# Fitting a helical minibinder to a phage gp6-like connector protein

This site asks a binder to cover exposed hydrophobic side chains on the target's strands while also accommodating the charged and polar groups on nearby helices and loops. The target is a phage gp6-like head-tail connector protein from Eubacteriales, possibly one domain of it, and the binder has 75 residues. All structures and binding outcomes here are computed, not measured.

Target sequence: MIDCLSILSALREYYSAEGTDEELAPLCTAAAKEILPIISPKAEHSDIRLINLAAAMVNYRLCVKNMHSAEGVTSFKAGDVTVSVSPSAIIEQAEKEKAAATVAALPLLKDESFFFGQVSI

Starting binder: QHLSIEELIKIMKKLIKKMKRDSKEVRKAIMFFKIFTTFYEEAKKNGNKKKVKKYEKILRKIAKYLIKEAKKKKS

This is the structural model for those sequences.
């Protein structure tokens, strides 16, 4: 099974996820359990491509969860400029990153179980 | 000052990996930089020069903020 602490580290380092270890660790464990059945028997569970895929899955779920919050628009002010993005733009970016992580991990996944249908998870 | 936007994006990806994420504003700025990099790349691929100029300007401003924040936390 993919190491939960490694997933949490990637989630924070690469995706800048917010939350305490207590809030995030269960999500990382759940992602590791969800990926476990589709990992190729030949694959090392320590492979960074699997860790990054699990982290991308957690990040996507966090972005979707945060969409259901009362905040409809995210903005950032850097000095004299204010930029904003919609919640849908945040989710689209997270989905794009999950798709890219999926493609990168494909050599480590079972062939028959991870085409078309797995992209929708 | 004389960096192309592509060189700036490469530098910023390396900087972002090393930055401490203990500020809500820093985490937001990192997220925005990633999103606008995607928008820039799509606009460039589609040949939309107006959007390319717009997103480049936004990316440079976010990068300036992040570079400034990284210097504060160097020591």

Every mutation is in the binder. Each mutant is built on and compared with the baseline, the best design up to that point.

## The strand face and its borders

With p.Lys34Trp and p.Tyr65Met in place, the binder is predicted to underperform the baseline. In the starting design, Lys34 on helix 2 hydrogen bonds to the backbone of target Tyr14, and Tyr65 on helix 3 rests against target Phe76. The mutant has no reliable pose, so losing a flexible cation and losing an aromatic ring cannot be weighed separately.

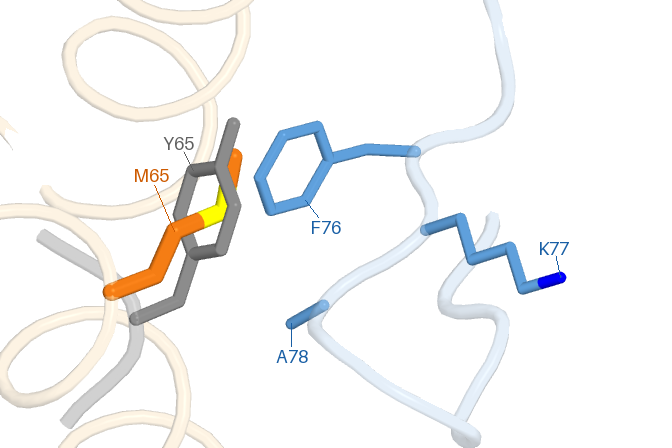
Binder p.Tyr65Met beside target Phe76, Lys77 and Ala78; close-ups show the old side chain in gray, the new in orange and target residues in blue. Each close-up shows one of several predicted models, with close polar atoms joined by dashes; the text follows the consensus of the predictions, so the two can differ.

The pair p.Ala29Val and p.Ile58Phe is predicted to be unfavorable for binding. Binder Ala29 on helix 2 meets target Phe76, and binder Ile58 on helix 3 meets target Val83. Both replacements add bulk and may crowd the strands, but no dependable pose emerges to confirm this.

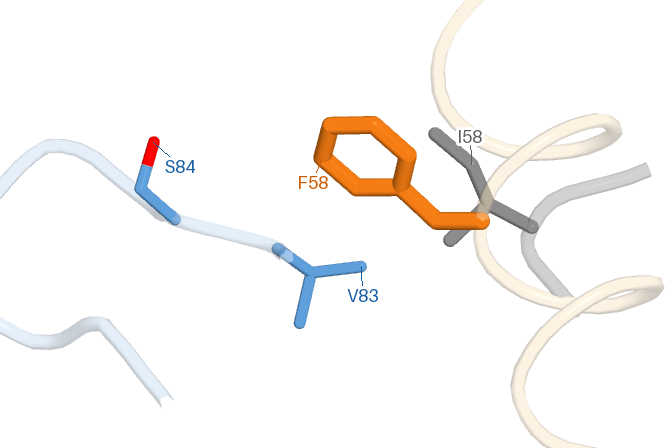
Binder p.Ile58Phe near target Val83 and Ser84.

The computed outcome of p.Lys28Met for engagement of the target is a loss. On helix 2, binder Lys28 lies against target Thr74 and Phe76 and hydrogen bonds to the backbone of target Ser75. Methionine offers similar reach without the charged hydrogen-bond donor, which may explain why the pose becomes uncertain.

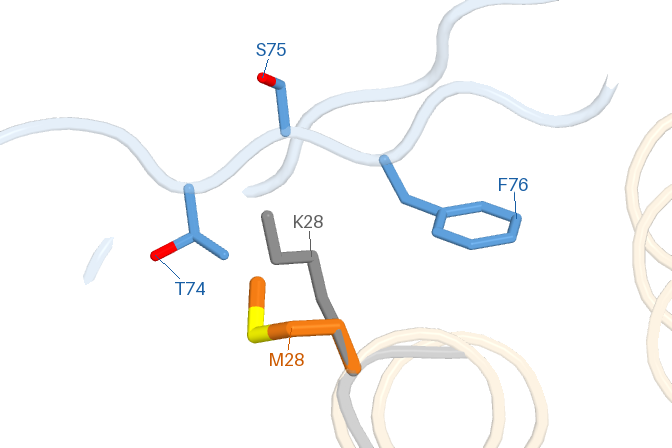
Binder p.Lys28Met, overlaid on the earlier pose, with target Thr74, Ser75 and Phe76.

With p.Lys28Arg in place, the binder is expected to roughly match the baseline. Arginine exchanges the lysine's strand contacts for a salt bridge to target Glu18, while binder Phe32 loses touch with target Ser84. The trade looks about even, and Lys28 stays.

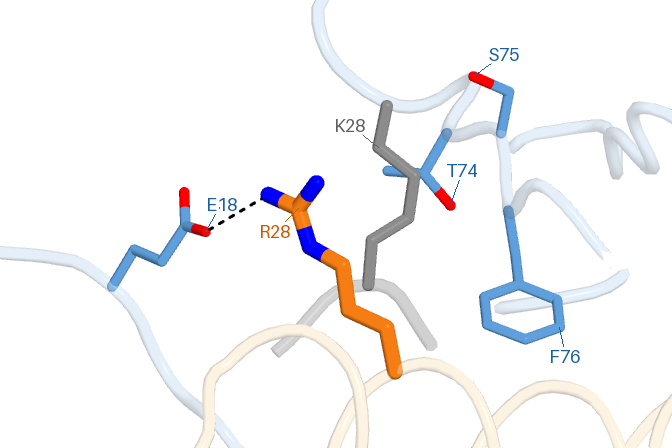
Binder p.Lys28Arg with target Glu18, Thr74, Ser75 and Phe76.

Together, p.Glu42Gly and p.Ile58Phe are modelled as unfavorable for binding. Glycine removes the carboxylate on helix 2 that pairs with target Lys96, and phenylalanine again adds bulk opposite target Val83. The pose is unresolved. Binder Phe58 is common to this setback and the earlier pair, but is not tested alone.

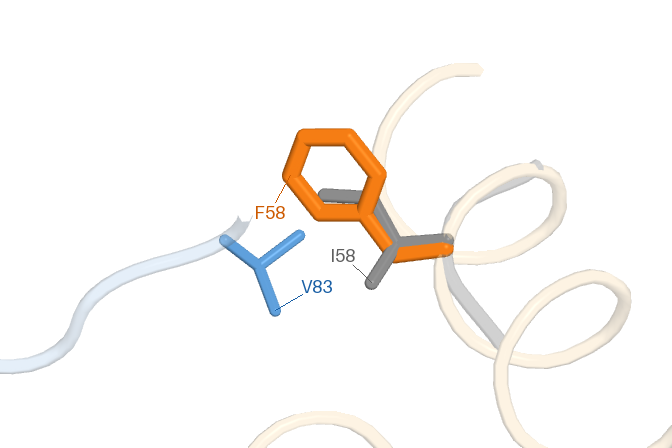
Binder p.Ile58Phe, overlaid on the earlier pose, with target Val83.

## Helix 1, the loop and the middle of helix 2

The predicted outcome of p.Lys17Arg with p.Asp22Pro is improved engagement, and both enter the baseline. Neither original residue holds a steady target contact. Binder Arg17 on helix 1 now lies against target Tyr14, and Pro22 in the following loop grazes target Ser16. Meanwhile, binder Arg21 loses its hydrogen bond to the target Glu13 backbone, and binder Lys28 leaves target Thr74. Arginine's flat head suits an aromatic neighbor and proline may stiffen the loop, so either could contribute.

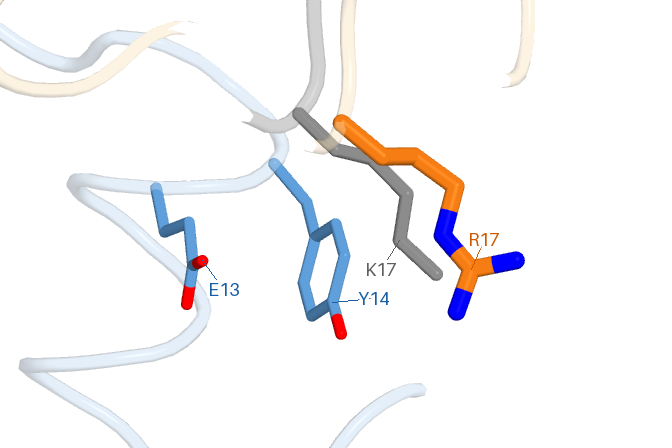
Binder p.Lys17Arg with target Glu13 and Tyr14.

With p.Phe32Ile in place, the binder is predicted to outbind the baseline, and the mutation is kept. On helix 2, phenylalanine spreads across target Thr74, Ser75, Phe76, Val83, Ser84 and Val85, whereas isoleucine confines itself to the hydrophobic Phe76, Val83 and Val85. Salt bridges form from binder Arg17 to target Glu13 and from binder Glu42 to target Lys96, although binder Lys28 leaves target Phe76 and binder Arg21 approaches the like-charged target Arg12. The smaller side chain may let the whole helix seat better.

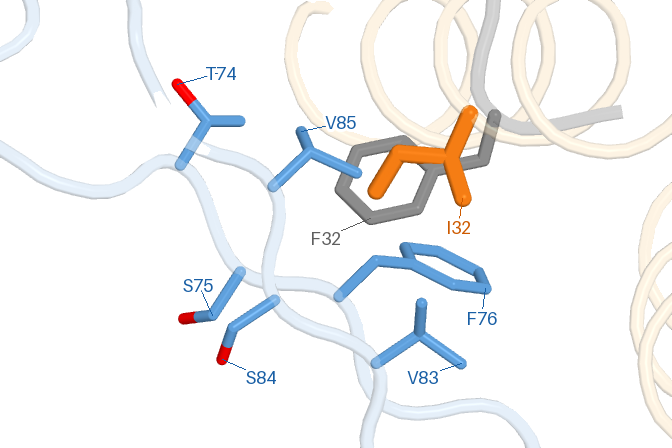
Binder p.Phe32Ile among target Thr74, Ser75, Phe76, Val83, Ser84 and Val85.

## Contacts with target Gln93 and the strands

The combination of p.Thr38Val and p.Ile58Asn is predicted to be strongly unfavorable for binding. Valine lacks the hydroxyl with which binder Thr38, on helix 2, can hydrogen bond to target Gln93. Asparagine puts a polar amide opposite target Val83. Either mismatch could account for the lack of a credible pose.

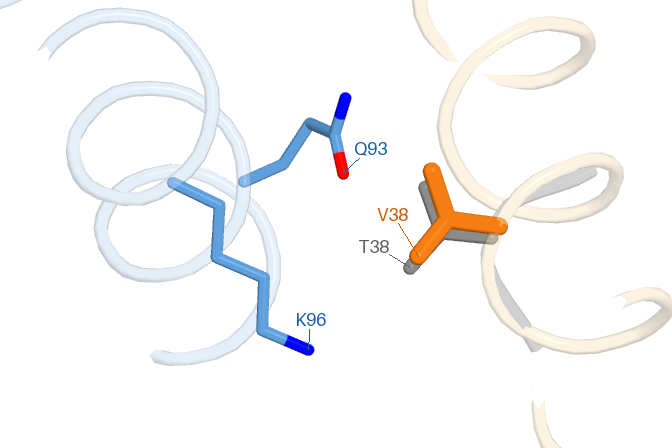
Binder p.Thr38Val with target Gln93 and Lys96.

On the current baseline, the computed outcome of p.Lys28Met is a large loss of engagement, again without a settled pose. Binder Lys28 here simply rests on target Thr74, so the earlier backbone hydrogen bond cannot be the whole explanation. Since arginine was tolerated, positive charge may be what matters.

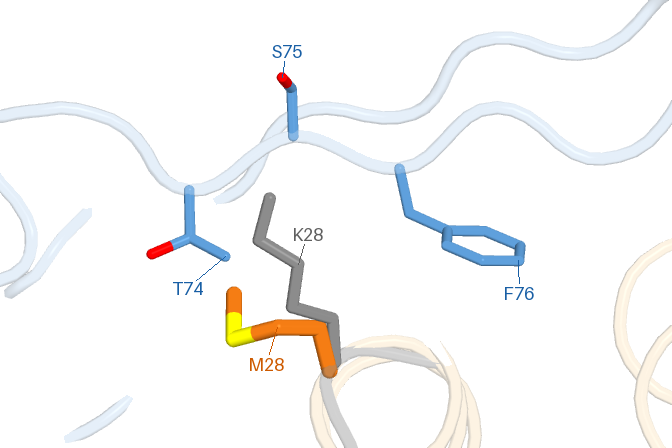
Binder p.Lys28Met, overlaid on the baseline pose, beside target Thr74, Ser75 and Phe76.

With p.Glu25Asp and p.Lys28Met in place, the binder is expected to fall far short of the baseline. On helix 2, binder Glu25 lies against target Phe76, but the shorter aspartate holds no steady contact. Binder Met28 takes up Phe76 in place of target Thr74. Binder Lys34 gains a salt bridge to target Glu97, yet binder Arg17 loses its polar links to target Glu13 and Tyr14, and binder Lys61 loses its bridge to target Asp80. Methionine alone already fares badly, leaving aspartate's share unclear.

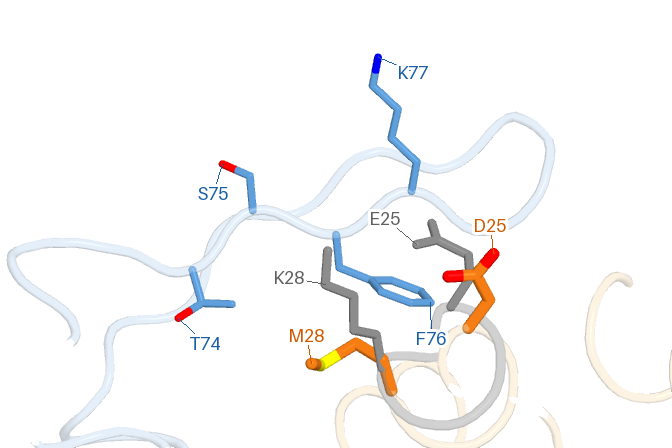
Binder p.Lys28Met and p.Glu25Asp with target Thr74, Ser75, Phe76 and Lys77.

By itself, p.Glu25Ile is modelled as highly unfavorable for binding. Isoleucine keeps the contact with target Phe76 and adds target Ala78, and binder Lys28 returns to Phe76. However, binder Arg17 stops packing against target Tyr14, and binder Lys61 releases target Asp80 and Val81. The local hydrophobic gain seems to shift the binder at the expense of distant contacts.

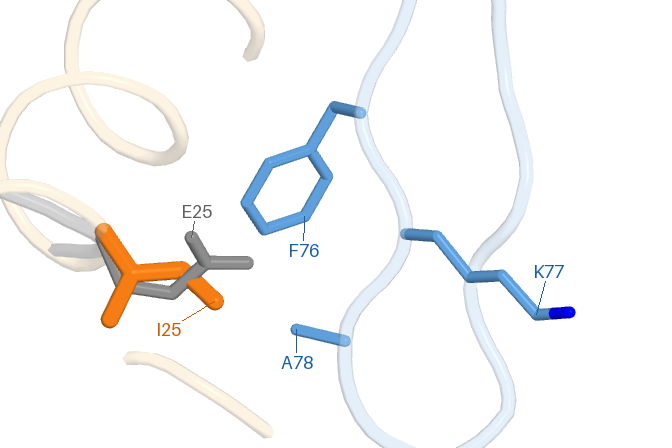
Binder p.Glu25Ile with target Phe76, Lys77 and Ala78, the old binder overlaid on the new pose.

## The target's helices and acidic rim

The predicted outcome of p.Ile35Met with p.Lys61Arg is a steep loss of engagement. Binder Ile35 on helix 2 fits against target Val85, Ile90 and Gln93, while binder Lys61 on helix 3 pairs with target Asp80 and touches Val81. The replacements preserve hydrophobicity and charge, respectively, so shape may matter, but without a trustworthy pose the cause stays open.

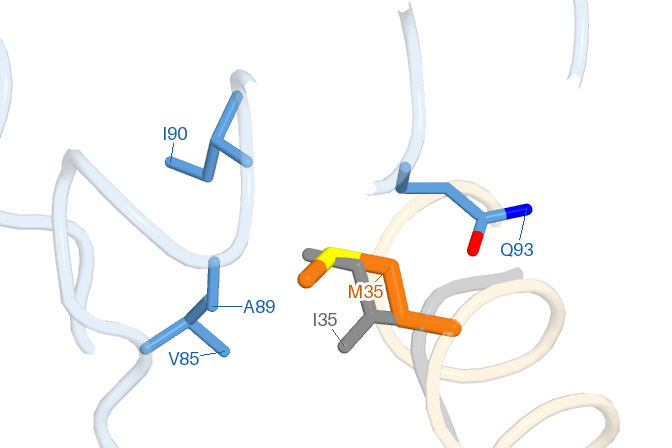
Binder p.Ile35Met with target Val85, Ala89, Ile90 and Gln93.

With p.Arg27Ile and p.Glu42Ile in place, the binder is predicted to underperform the baseline by a wide margin. Binder Arg27 on helix 2 lies along target Ser16 and forms a salt bridge with Glu18, while binder Glu42 pairs with target Lys96. Isoleucine can sustain neither ion pair, a plausible reason why no clear pose is found.

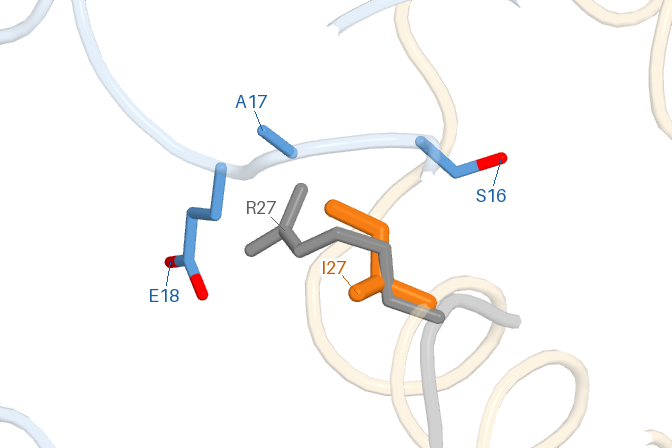
Binder p.Arg27Ile with target Ser16, Ala17 and Glu18.

Combining p.Arg17Asn and p.Glu25Asp is computed to be very unfavorable for binding. Binder Arg17 packs against target Glu13 and Tyr14, forming a salt bridge to the first and a hydrogen bond to the second. Asparagine is shorter and neutral, and aspartate may again fall short of target Phe76. The pose is uncertain, and neither mutation can be singled out.

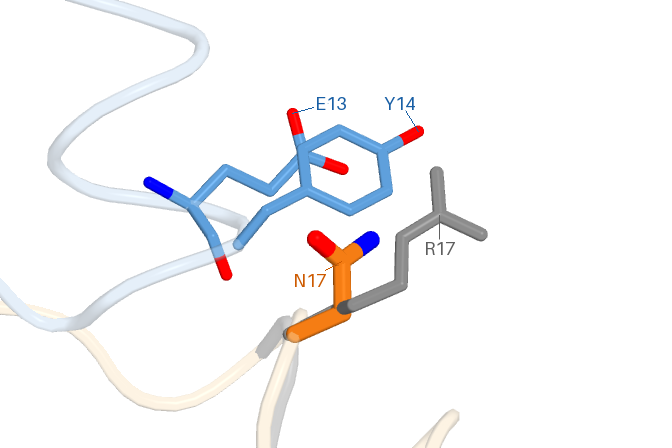
Binder p.Arg17Asn, overlaid on the baseline pose, with target Glu13 and Tyr14.

The expected outcome of p.Lys34Arg for engagement is an improvement, and it joins the baseline. The lysine's hydrogen bond to the target Tyr14 backbone gives way to a salt bridge with target Glu97. Arginine's longer reach and broad charged head probably suit that carboxylate better.

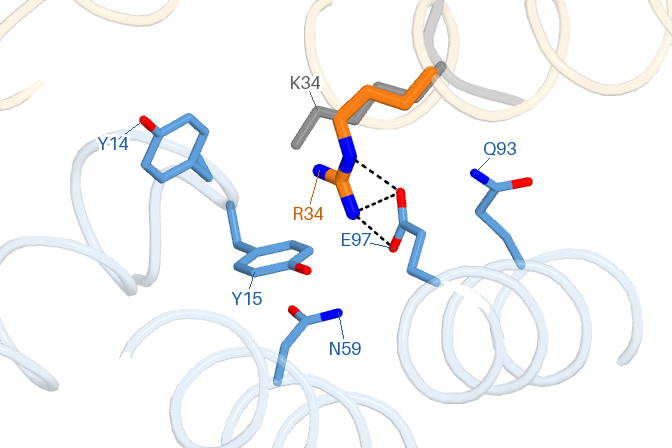
Binder p.Lys34Arg with target Tyr14, Tyr15, Asn59, Gln93 and Glu97.

## Around target Phe76

With p.Ala29Gly and p.Tyr65Val in place, the binder is predicted to outbind the baseline, and both are retained. Both original side chains rest on target Phe76. Binder Gly29 now only brushes it, while binder Val65 keeps the contact and adds target Ala78. Binder Met31 and Ile32 gain target Thr74, and binder Ile62 meets Phe76, though binder Lys61 slips off target Val81. Less bulk may allow a closer approach, but the credit cannot be divided between the mutations.

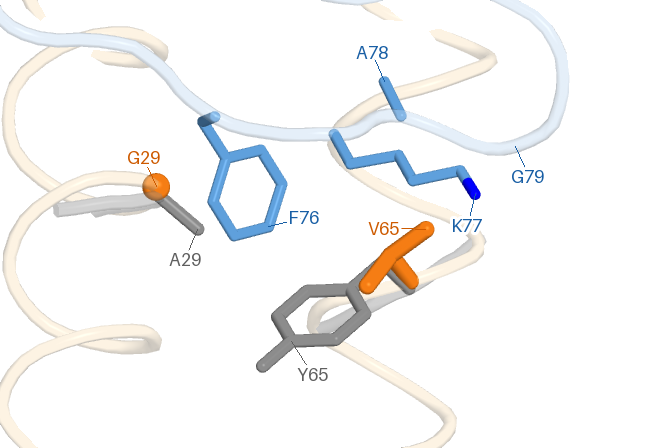
Binder p.Tyr65Val and p.Ala29Gly with target Phe76, Lys77, Ala78 and Gly79.

## The assembled interface

This last baseline is the best design overall, carrying p.Lys17Arg, p.Asp22Pro, p.Ala29Gly, p.Phe32Ile, p.Lys34Arg and p.Tyr65Val. It is predicted to bind far better than the starting design, with a confidently modelled interface.

Final binder: QHLSIEELIKIMKKLIRKMKRPSKEVRKGIMIFRIFTTFYEEAKKNGNKKKVKKYEKILRKIAKVLIKEAKKKKS

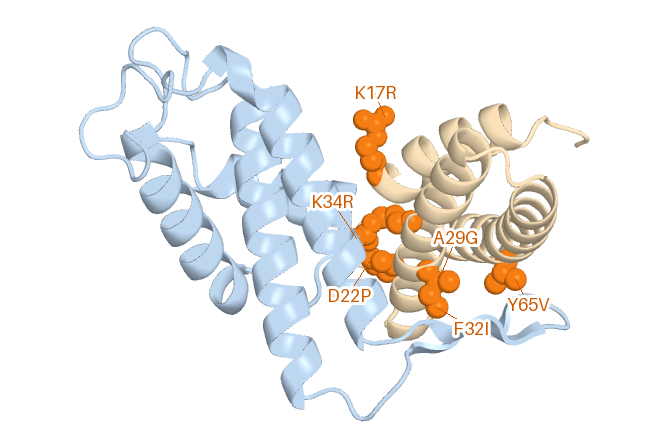
The final complex, with the target pale blue, the binder pale orange and side chains that differ from the start as orange spheres.

## What this target wants from a binder

The predictions favor compact aliphatic side chains over the target's hydrophobic face: binder Ile32 on target Phe76, Val83 and Val85, binder Ile35 on target Val85 and Ile90, and binder Ile58 on target Val83. Binder Ile62 and Val65 flank target Phe76, with Gly29 leaving room. Binder Met31 and Phe36 complete the patch but are never varied.

Around it, the favored design places long polar or charged side chains. Binder Arg17 meets target Tyr14, Arg27 lies along target Ser16 and Glu18, and Arg34, Glu42 and Lys61 pair with target Glu97, Lys96 and Asp80, respectively. Binder Pro22 rests on target Ser16, and binder Thr38 hydrogen bonds to target Gln93. Binder position 28 appears to need a cation, and position 25 does best as glutamate.

The clearest predicted liabilities are methionine at binder position 28 and isoleucine at 25, and isoleucine is preferred to phenylalanine at 32. Paired mutations also caution, less firmly, against an aromatic or polar residue at binder position 58 and against stripping charges from the rim. Extra hydrophobic contact is not reliably rewarded here, particularly when the surrounding polar contacts are lost.